# Tuning a minibinder against a bacterial BrnT family toxin

An isoleucine stands out on this target: a hydrocarbon side chain on a helix crowded with lysine, arginine and glutamate. That helix and the neighboring strands form the site, on a bacterial toxin of the BrnT family, addressed here by a 67-residue minibinder. Every complex described is a computed model, and every outcome is a prediction rather than a measurement.

Target sequence: MEFEWDDDKAAANLRKHGVAFEDAVRVFFDPLAIREQDRVVDGEERWQIIGTIGGYTLLLVAHTTTDQNNGKELIRIISARKAEKIERRRYEAS

Starting binder: MSEAEIEEYMDEFINAFIDDDLAGTPEEERQAFITRFRNLTGNTDPALAERYFEQALARKAERARRQ

Folding the sequences together gives this model.
């Protein structure tokens, strides 16, 4: 699994939500994470993953995914924020 | 989730949906809302999802007037 993002979007996300994309990567290694397709924008499928990065911090991370020629999944992070109550409920019910 | 349970979360759900900066055509926005509603609530009643989507549109329009 490899990760990428737009640096300007990462900076904007940190200002808006207080979450660094470097920290958001950690949700992809939560064995209890929930990953679901959320929306389509200009024909591109967008996914959401709900997962923990430790302590009581639960994040919702919006991303795309691409299978690469080297056999590794490439994940582009679009946004990351703390989970809201309904998202936490979804995670805890799983 | 039942309608009663869903009602408890809908103000926050709608605010989060609007704040996540929806893009696309009106139909793409509608489908995104319905998908997220189903994913988070487990409720597949399309009339219920549509009713909350109309509330989301109204709130989005109200916020735009304040800018």
């Amino acid at each position: 699994m490899e990760f990428e993002w737009d640096d300007d979007k990462a900076a904007a996300n940190l200002r808006k939500h207080g979450v660094a994309f470097e920290d958001a990567v950690r949700v992809f290694f939560d064995p209890l994470a929930i990953r679901e397709q959320d929306r389509v924008v200009d024909g591109e499928e967008r996914w959401q993953i709900i997962g923990t990065i430790g302590g009581y911090t639960l994040l919702l991370v919006a991303h795309t995914t691409t299978d690469q020629n080297n056999g590794k999944e490439l994940i582009r992070i679009i946004s990351a924020r703390k989970a809201e109550k309904i998202e936490r409920r979804r995670y805890e019910a799983s | 989730m039942s309608e009663a349970e869903i009602e408890e979360y809908m103000d926050e759900f709608i605010n989060a949906f609007i704040d996540d900066d929806l893009a696309g055509t009106p139909e793409e926005e509608r489908q995104a809302f319905i998908t997220r509603f189903r994913n988070l609530t487990g409720n597949t009643d399309p009339a219920l999802a549509e009713r909350y989507f109309e509330q989301a549109l109204a709130r989005k329009a109200e916020r735009a007037r304040r800018q």

The isoleucine is the target's I86, and the binder's Y9, F13 and L40 start out against it. The binder's E5, D20 and R36 form salt bridges with the target's R89, R81 and D38, respectively. Each design applies swaps to the template, the best binder so far.

## E to A at position 5, E to R at position 12, F to G at position 13

Would these swaps be considered affinity-maturing? No, predicted affinity erodes sharply, and the model cannot place the binder reliably.

In the template's first helix, E5 pairs with the target's R89, E12 lies against its E84 and K85, and F13 covers its I86. Alanine cannot form a salt bridge, and glycine both removes the ring and tends to loosen helices. Any of the three swaps could contribute.

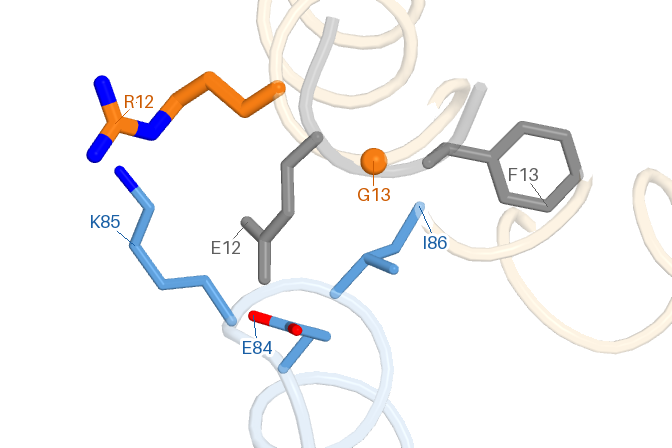
E to R at position 12 and F to G at position 13, overlaid on the earlier pose near target E84, K85 and I86, with old side chains gray, new ones orange and target residues blue. Only one of the repeated predictions is pictured each time, with dashes for its possible hydrogen bonds; only those that persist from model to model count as bonds in the text.

## E to W at position 5, N to D at position 15

Would ordering this design give me a better binder? Yes, the prediction is a better binder, and it becomes the template.

W5 lies against the target's R89, replacing a salt bridge with the packing that aromatic rings often make on arginine. Position 15 has no lasting target contact either way. The binder's M1 leaves R89, while its E28 gains a hydrogen bond to the backbone of target D42. Neither swap can take sole credit.

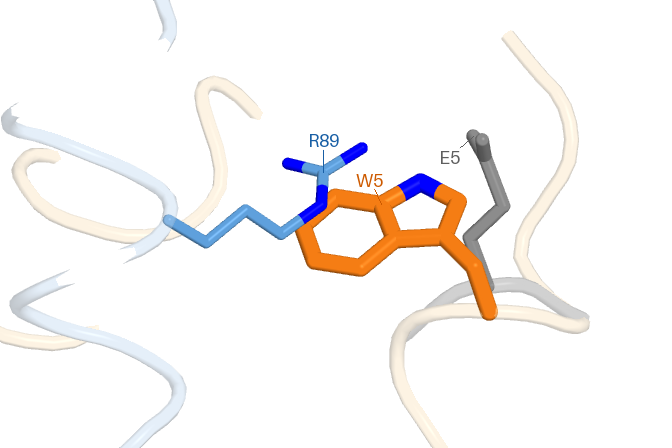
E to W at position 5, beside target R89.

## E to Q at position 28, K to A at position 60

How does this design stack up against the template? Behind it in predicted binding.

Q28, in the second helix, loses the backbone hydrogen bond to the target's D42 and only grazes V40 and D42. The binder's A23 and T35 also lose contacts. Position 60, in the third helix, stays off the target, though an indirect effect is possible.

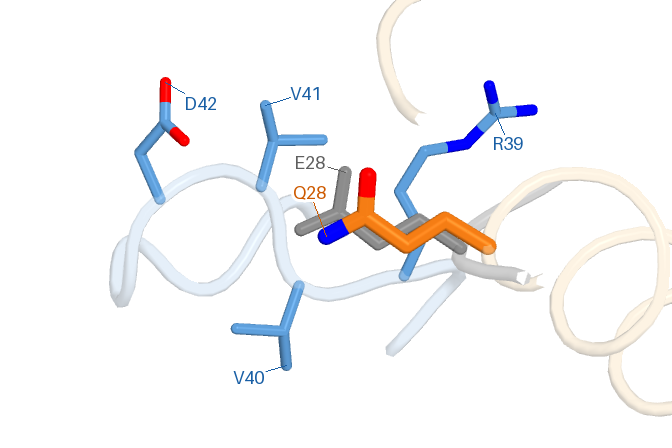
E to Q at position 28, near target R39, V40, V41 and D42.

## N to R at position 39

If we swap in this arginine, does the binder hold on any differently? Yes, it is predicted to lose much of its hold.

The new side chain, on the second helix, keeps the asparagine's contacts and adds salt bridges to the target's E36 and D38 and a hydrogen bond to its Q48. However, the binder's E28 and T35 lose their contacts with the target's D42 and D38. The local gains look attractive, and the contacts do not readily explain so large a drop.

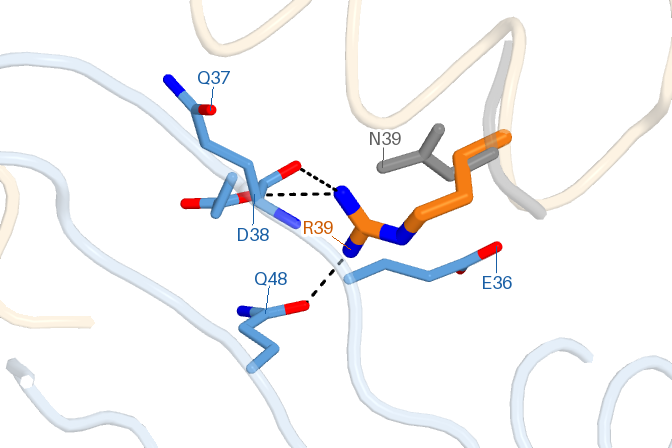
N to R at position 39, with target E36, Q37, D38 and Q48.

## A to G at position 23

True or false: this swap strengthens binding. True, predicted binding improves, and this is the new template.

Either residue at this loop position hydrogen-bonds through its backbone to the target's R39. Glycine allows backbone angles that alanine disfavors, so the loop may settle more comfortably. That is an inference, since the binder's E28, T35 and N39 each lose a contact.

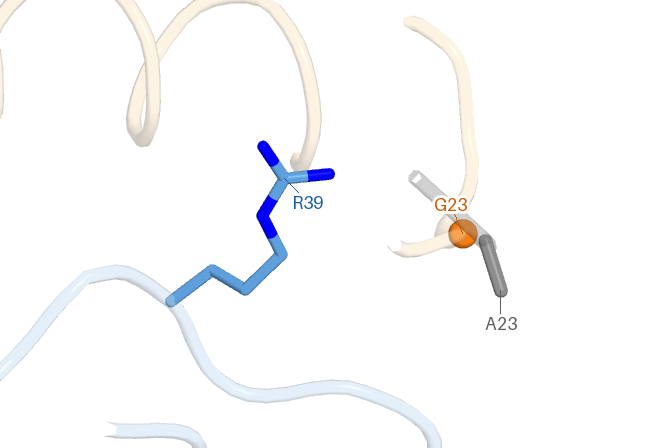
A to G at position 23, beside target R39.

## D to G at position 20, L to G at position 40

Can you tell me whether binding gets worse or better with these glycines? Much worse, by prediction, with no dependable pose.

D20 supplies the salt bridge to the target's R81, and L40 nestles among its I86, E87 and R90. Glycine replaces neither charge nor bulk and may weaken both binder helices. The effects cannot be separated.

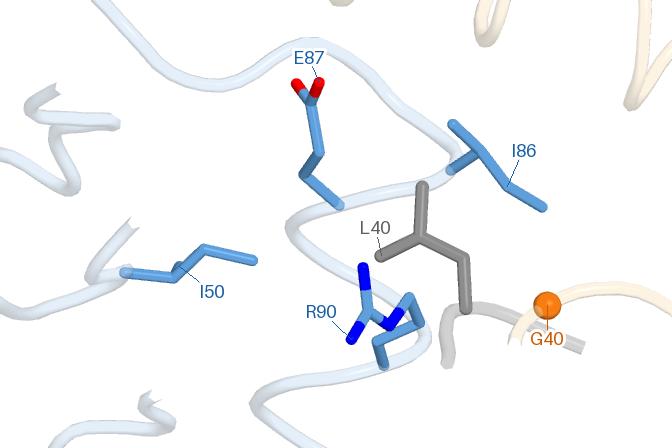
L to G at position 40, near target I50, I86, E87 and R90.

## Y to D at position 9, A to Y at position 56

Would this pair count as affinity-maturing? No, computed affinity falls steeply.

Y9 spreads across the target's K85, I86 and R89. Aspartate still reaches I86 and gains a salt bridge to R89, but leaves K85. A small charged group probably substitutes poorly for a broad ring. Y56 makes no stable target contact, but could disturb the binder's fold.

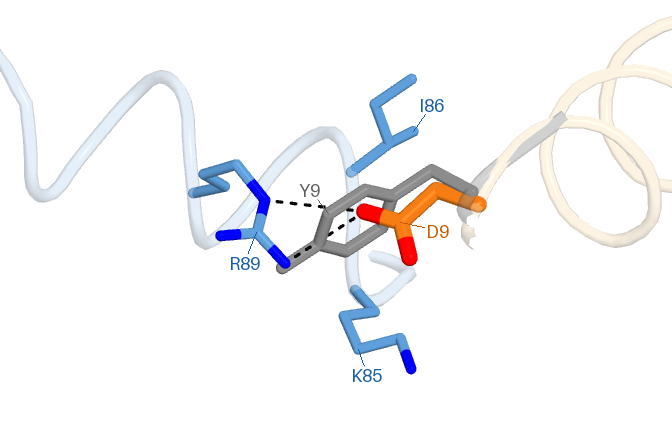
Y to D at position 9, with target K85, I86 and R89.

## E to P at position 12

Would ordering the proline design get me a better binder? No, the model expects an equivalent one.

E12 rests on the target's E84 and K85 and hydrogen-bonds to the K85 backbone, but also brings its negative charge close to E84. Proline merely brushes E84. Relief from repulsion may offset the lost contacts, as may new ones from the binder's A32 and N39.

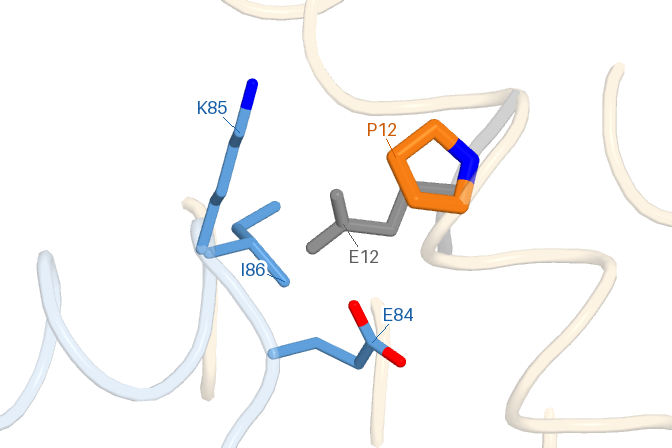
E to P at position 12, near target E84, K85 and I86.

## E to D at position 12, N to R at position 39

How does this pair compare with the template? Roughly level in predicted binding.

The shorter D12 gives up the packing and hydrogen bond while remaining near the like charge of target E84. The binder's R39 adds a salt bridge to the target's E36 and a hydrogen bond to its Q48. The swaps may cancel, or each may matter little.

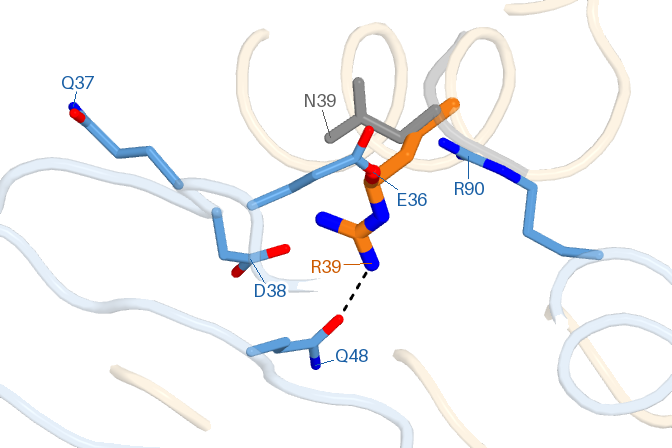
N to R at position 39, with target E36, Q37, D38, Q48 and R90.

## N to R at position 39

With only the arginine swapped in, does the hold change? Not really; it is predicted to stay the same.

The binder's R39 forms salt bridges with the target's E36 and D38 and hydrogen-bonds to the Q37 backbone. This swap fared far worse when the binder carried A23. The G23 template already lacks the E28 and T35 contacts lost then, which may explain the tolerance.

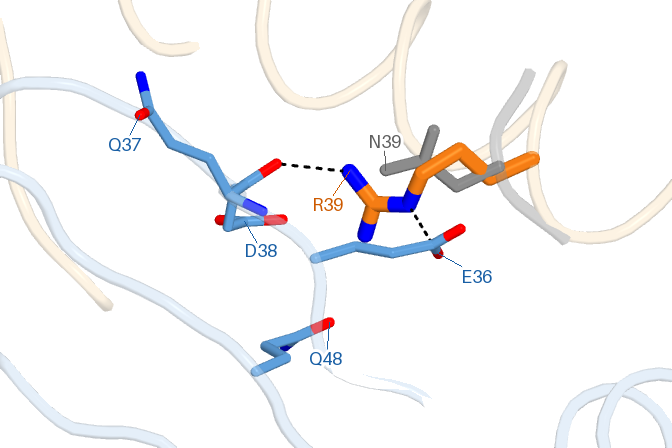
N to R at position 39, facing target E36, Q37, D38 and Q48.

## W to E at position 5

True or false: restoring glutamate strengthens binding. False; modeled binding is essentially unchanged.

Packing on the target's R89 gives way to the original salt bridge, and the binder's M1 returns to R89. The two arrangements appear interchangeable in this template.

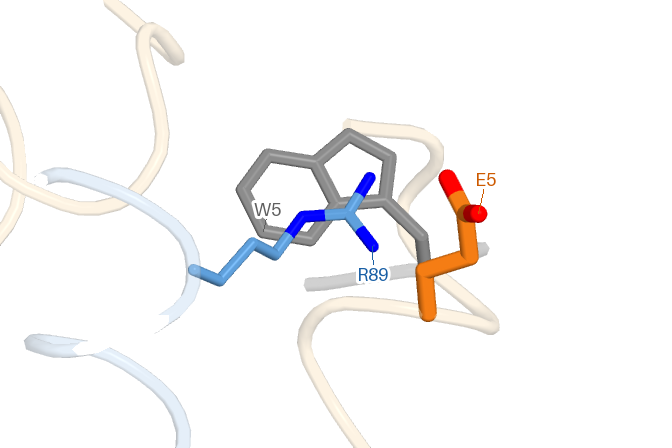
W to E at position 5, beside target R89.

## W to E at position 5, E to D at position 12, N to R at position 39

Does binding get worse or better with all three together? Better, according to the prediction, and all three enter the template.

E5 now only skims the target's R89, and D12 stays near its E84. The binder's R39 pairs with the target's E36, hydrogen-bonds to the Q37 backbone and packs against R90 despite their like charges. The binder's M1 and A16 gain packing on R89 and E84, respectively. Since the component designs were level, the benefit seems to belong to the combination.

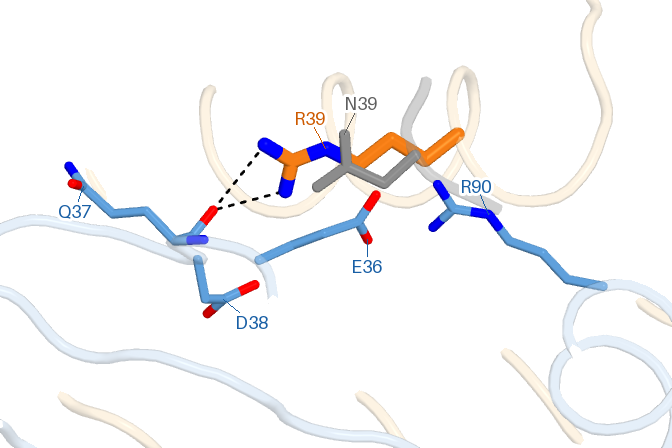
N to R at position 39, with target E36, Q37, D38 and R90.

## Y to D at position 9, D to W at position 20

Are these affinity-maturing swaps? No, they are predicted to erode affinity severely.

D9 forms salt bridges with the target's K85 and R89, and W20 spreads over its Q48, L60, V61, A62 and R81. The price is the tyrosine ring and two pairings: binder D20 with target R81, and binder R36 with target D38. The new contacts apparently fail to compensate.

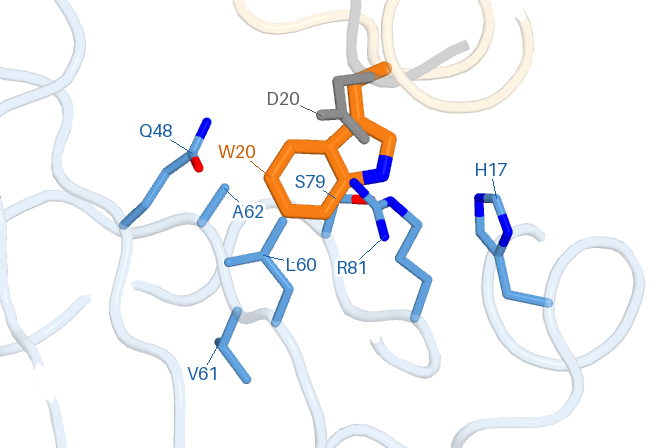
D to W at position 20, among target H17, Q48, L60, V61, A62, S79 and R81.

## E to L at position 28, R to L at position 39

Would ordering both leucines give me a better binder? No, a far worse one is predicted.

L28 packs against the target's V41 and R46, while L39 trades the E36 salt bridge for packing that includes the target's I34 and I50. The pose shifts, pulling the binder's Y9 off target K85 and its L22 off target R39. The new hydrophobic contacts may come at the expense of the established fit.

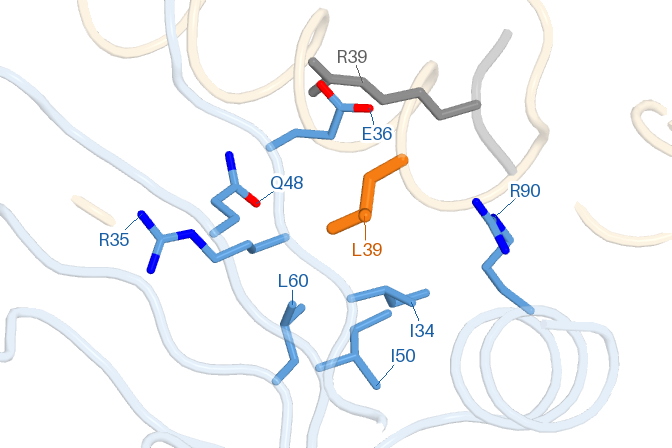
R to L at position 39, near target I34, R35, E36, Q48, I50, L60 and R90.

## R to L at position 39

Where does this leucine alone stand against the template? Behind it, in the prediction.

L39 touches the target's I34 and E36 but can form neither the E36 salt bridge nor the side-chain hydrogen bond to the Q37 backbone. This suggests that the position suits a polar group. The milder drop also implies that L28 added to the previous loss.

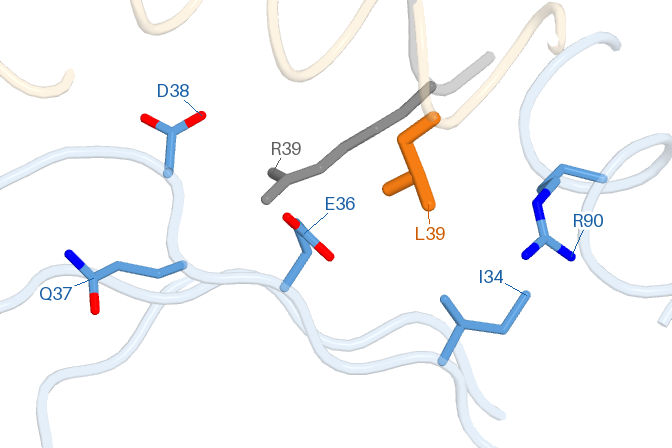
R to L at position 39, with target I34, E36, Q37, D38 and R90.

## L to K at position 22, R to G at position 39

If we make these swaps, does the binder hold on differently? Yes, its predicted hold drops sharply, and no reliable placement emerges.

The loop residue L22 packs on the target's R39 and A62 and hydrogen-bonds through its backbone to R46. Lysine would bring positive charge toward those arginines, while glycine at binder position 39 removes the partner for target E36. Either could be costly.

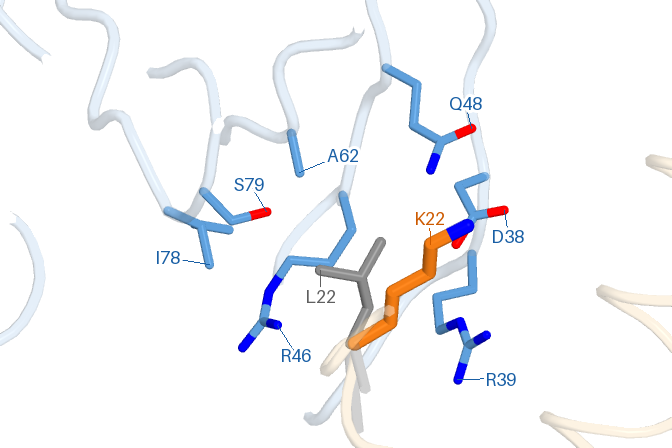
L to K at position 22, near target D38, R39, R46, Q48, A62, I78 and S79.

## Y to E at position 9, D to E at position 20, E to V at position 29

True or false: this trio strengthens binding. False; predicted binding is much weaker.

E9 still reaches the target's K85 and I86 and pairs with R89, but lacks the ring. E20 keeps its charge yet loses the salt bridge to target R81, suggesting that length matters there. V29 gives up only a marginal touch on target R39. The blame cannot be assigned to one swap.

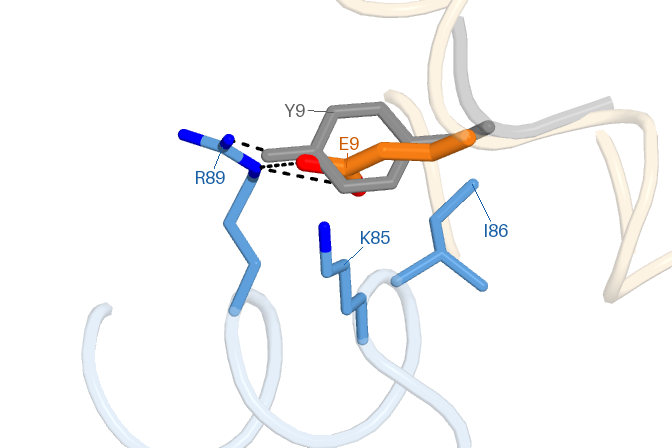
Y to E at position 9, with target K85, I86 and R89.

## G to F at position 23, R to N at position 39

Can you tell me which way binding goes with this pair? Toward much worse, the model predicts.

F23 packs on the target's V41 but loses the backbone hydrogen bond to its R39, and the neighboring L22 comes away from target R46 and A62. The bulky residue plausibly distorts the loop. N39 also forfeits the salt bridge to target E36.

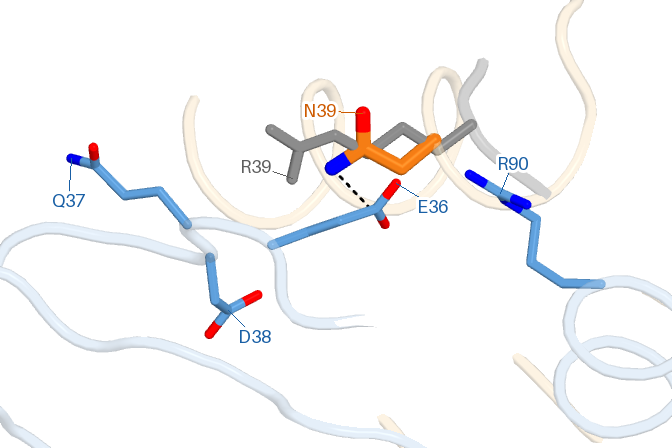
R to N at position 39, beside target E36, Q37, D38 and R90.

## R to N at position 39, L to I at position 48, K to A at position 60

Would these swaps mature affinity? No, computed affinity declines.

N39 keeps its packing on the target's E36 and its backbone bond to R90, but loses the salt bridge and the Q37 hydrogen bond. The binder's F13 also leaves target I86. Positions 48 and 60 lie off the interface in the third helix, though they could affect the fold.

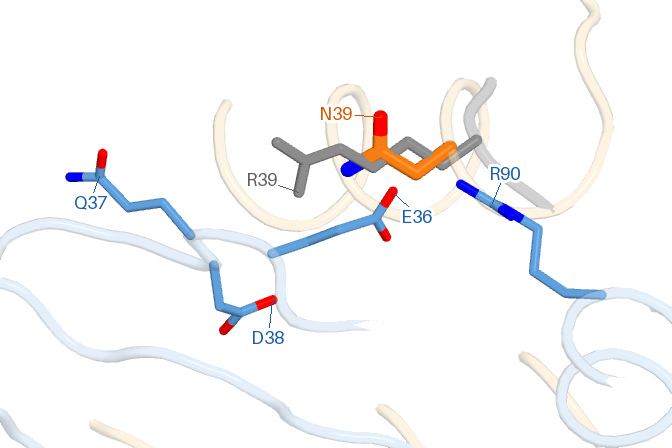
R to N at position 39, near target E36, Q37, D38 and R90.

## What this target wants from a binder

The best design carries four net swaps: E to D at position 12, N to D at position 15, A to G at position 23 and N to R at position 39. Its predicted binding is far better than the start's, with a confidently modeled interface.

Final binder: MSEAEIEEYMDDFIDAFIDDDLGGTPEEERQAFITRFRRLTGNTDPALAERYFEQALARKAERARRQ

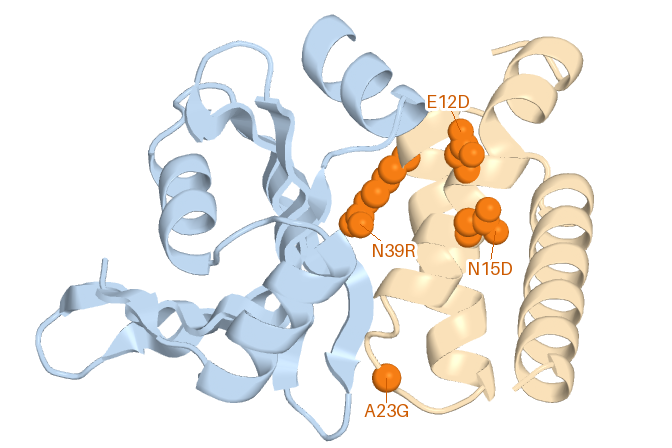
The whole final complex, with the target pale blue, the binder pale orange and side chains that differ from the start as orange spheres.

The predictions favor hydrophobic cover around the target's I86, supplied by the binder's Y9, F13 and L40, and a short acid at position 20 facing target R81. Designs altering these residues fare far worse, although always with other swaps alongside.

They also favor leucine at position 22 and glycine at position 23, holding the loop against the target's R39 and R46. The binder's R36 pairs with target D38 throughout the start and final models. Position 39 suits a polar residue facing target E36, with arginine favored only in the final combination. Positions 5 and 12 are more forgiving.

The predictions argue against acids in place of Y9, bulk at position 23, leucine at position 39, and stripping the main contact side chains down to glycine. An added salt bridge or hydrophobic patch is not enough by itself to improve predicted binding.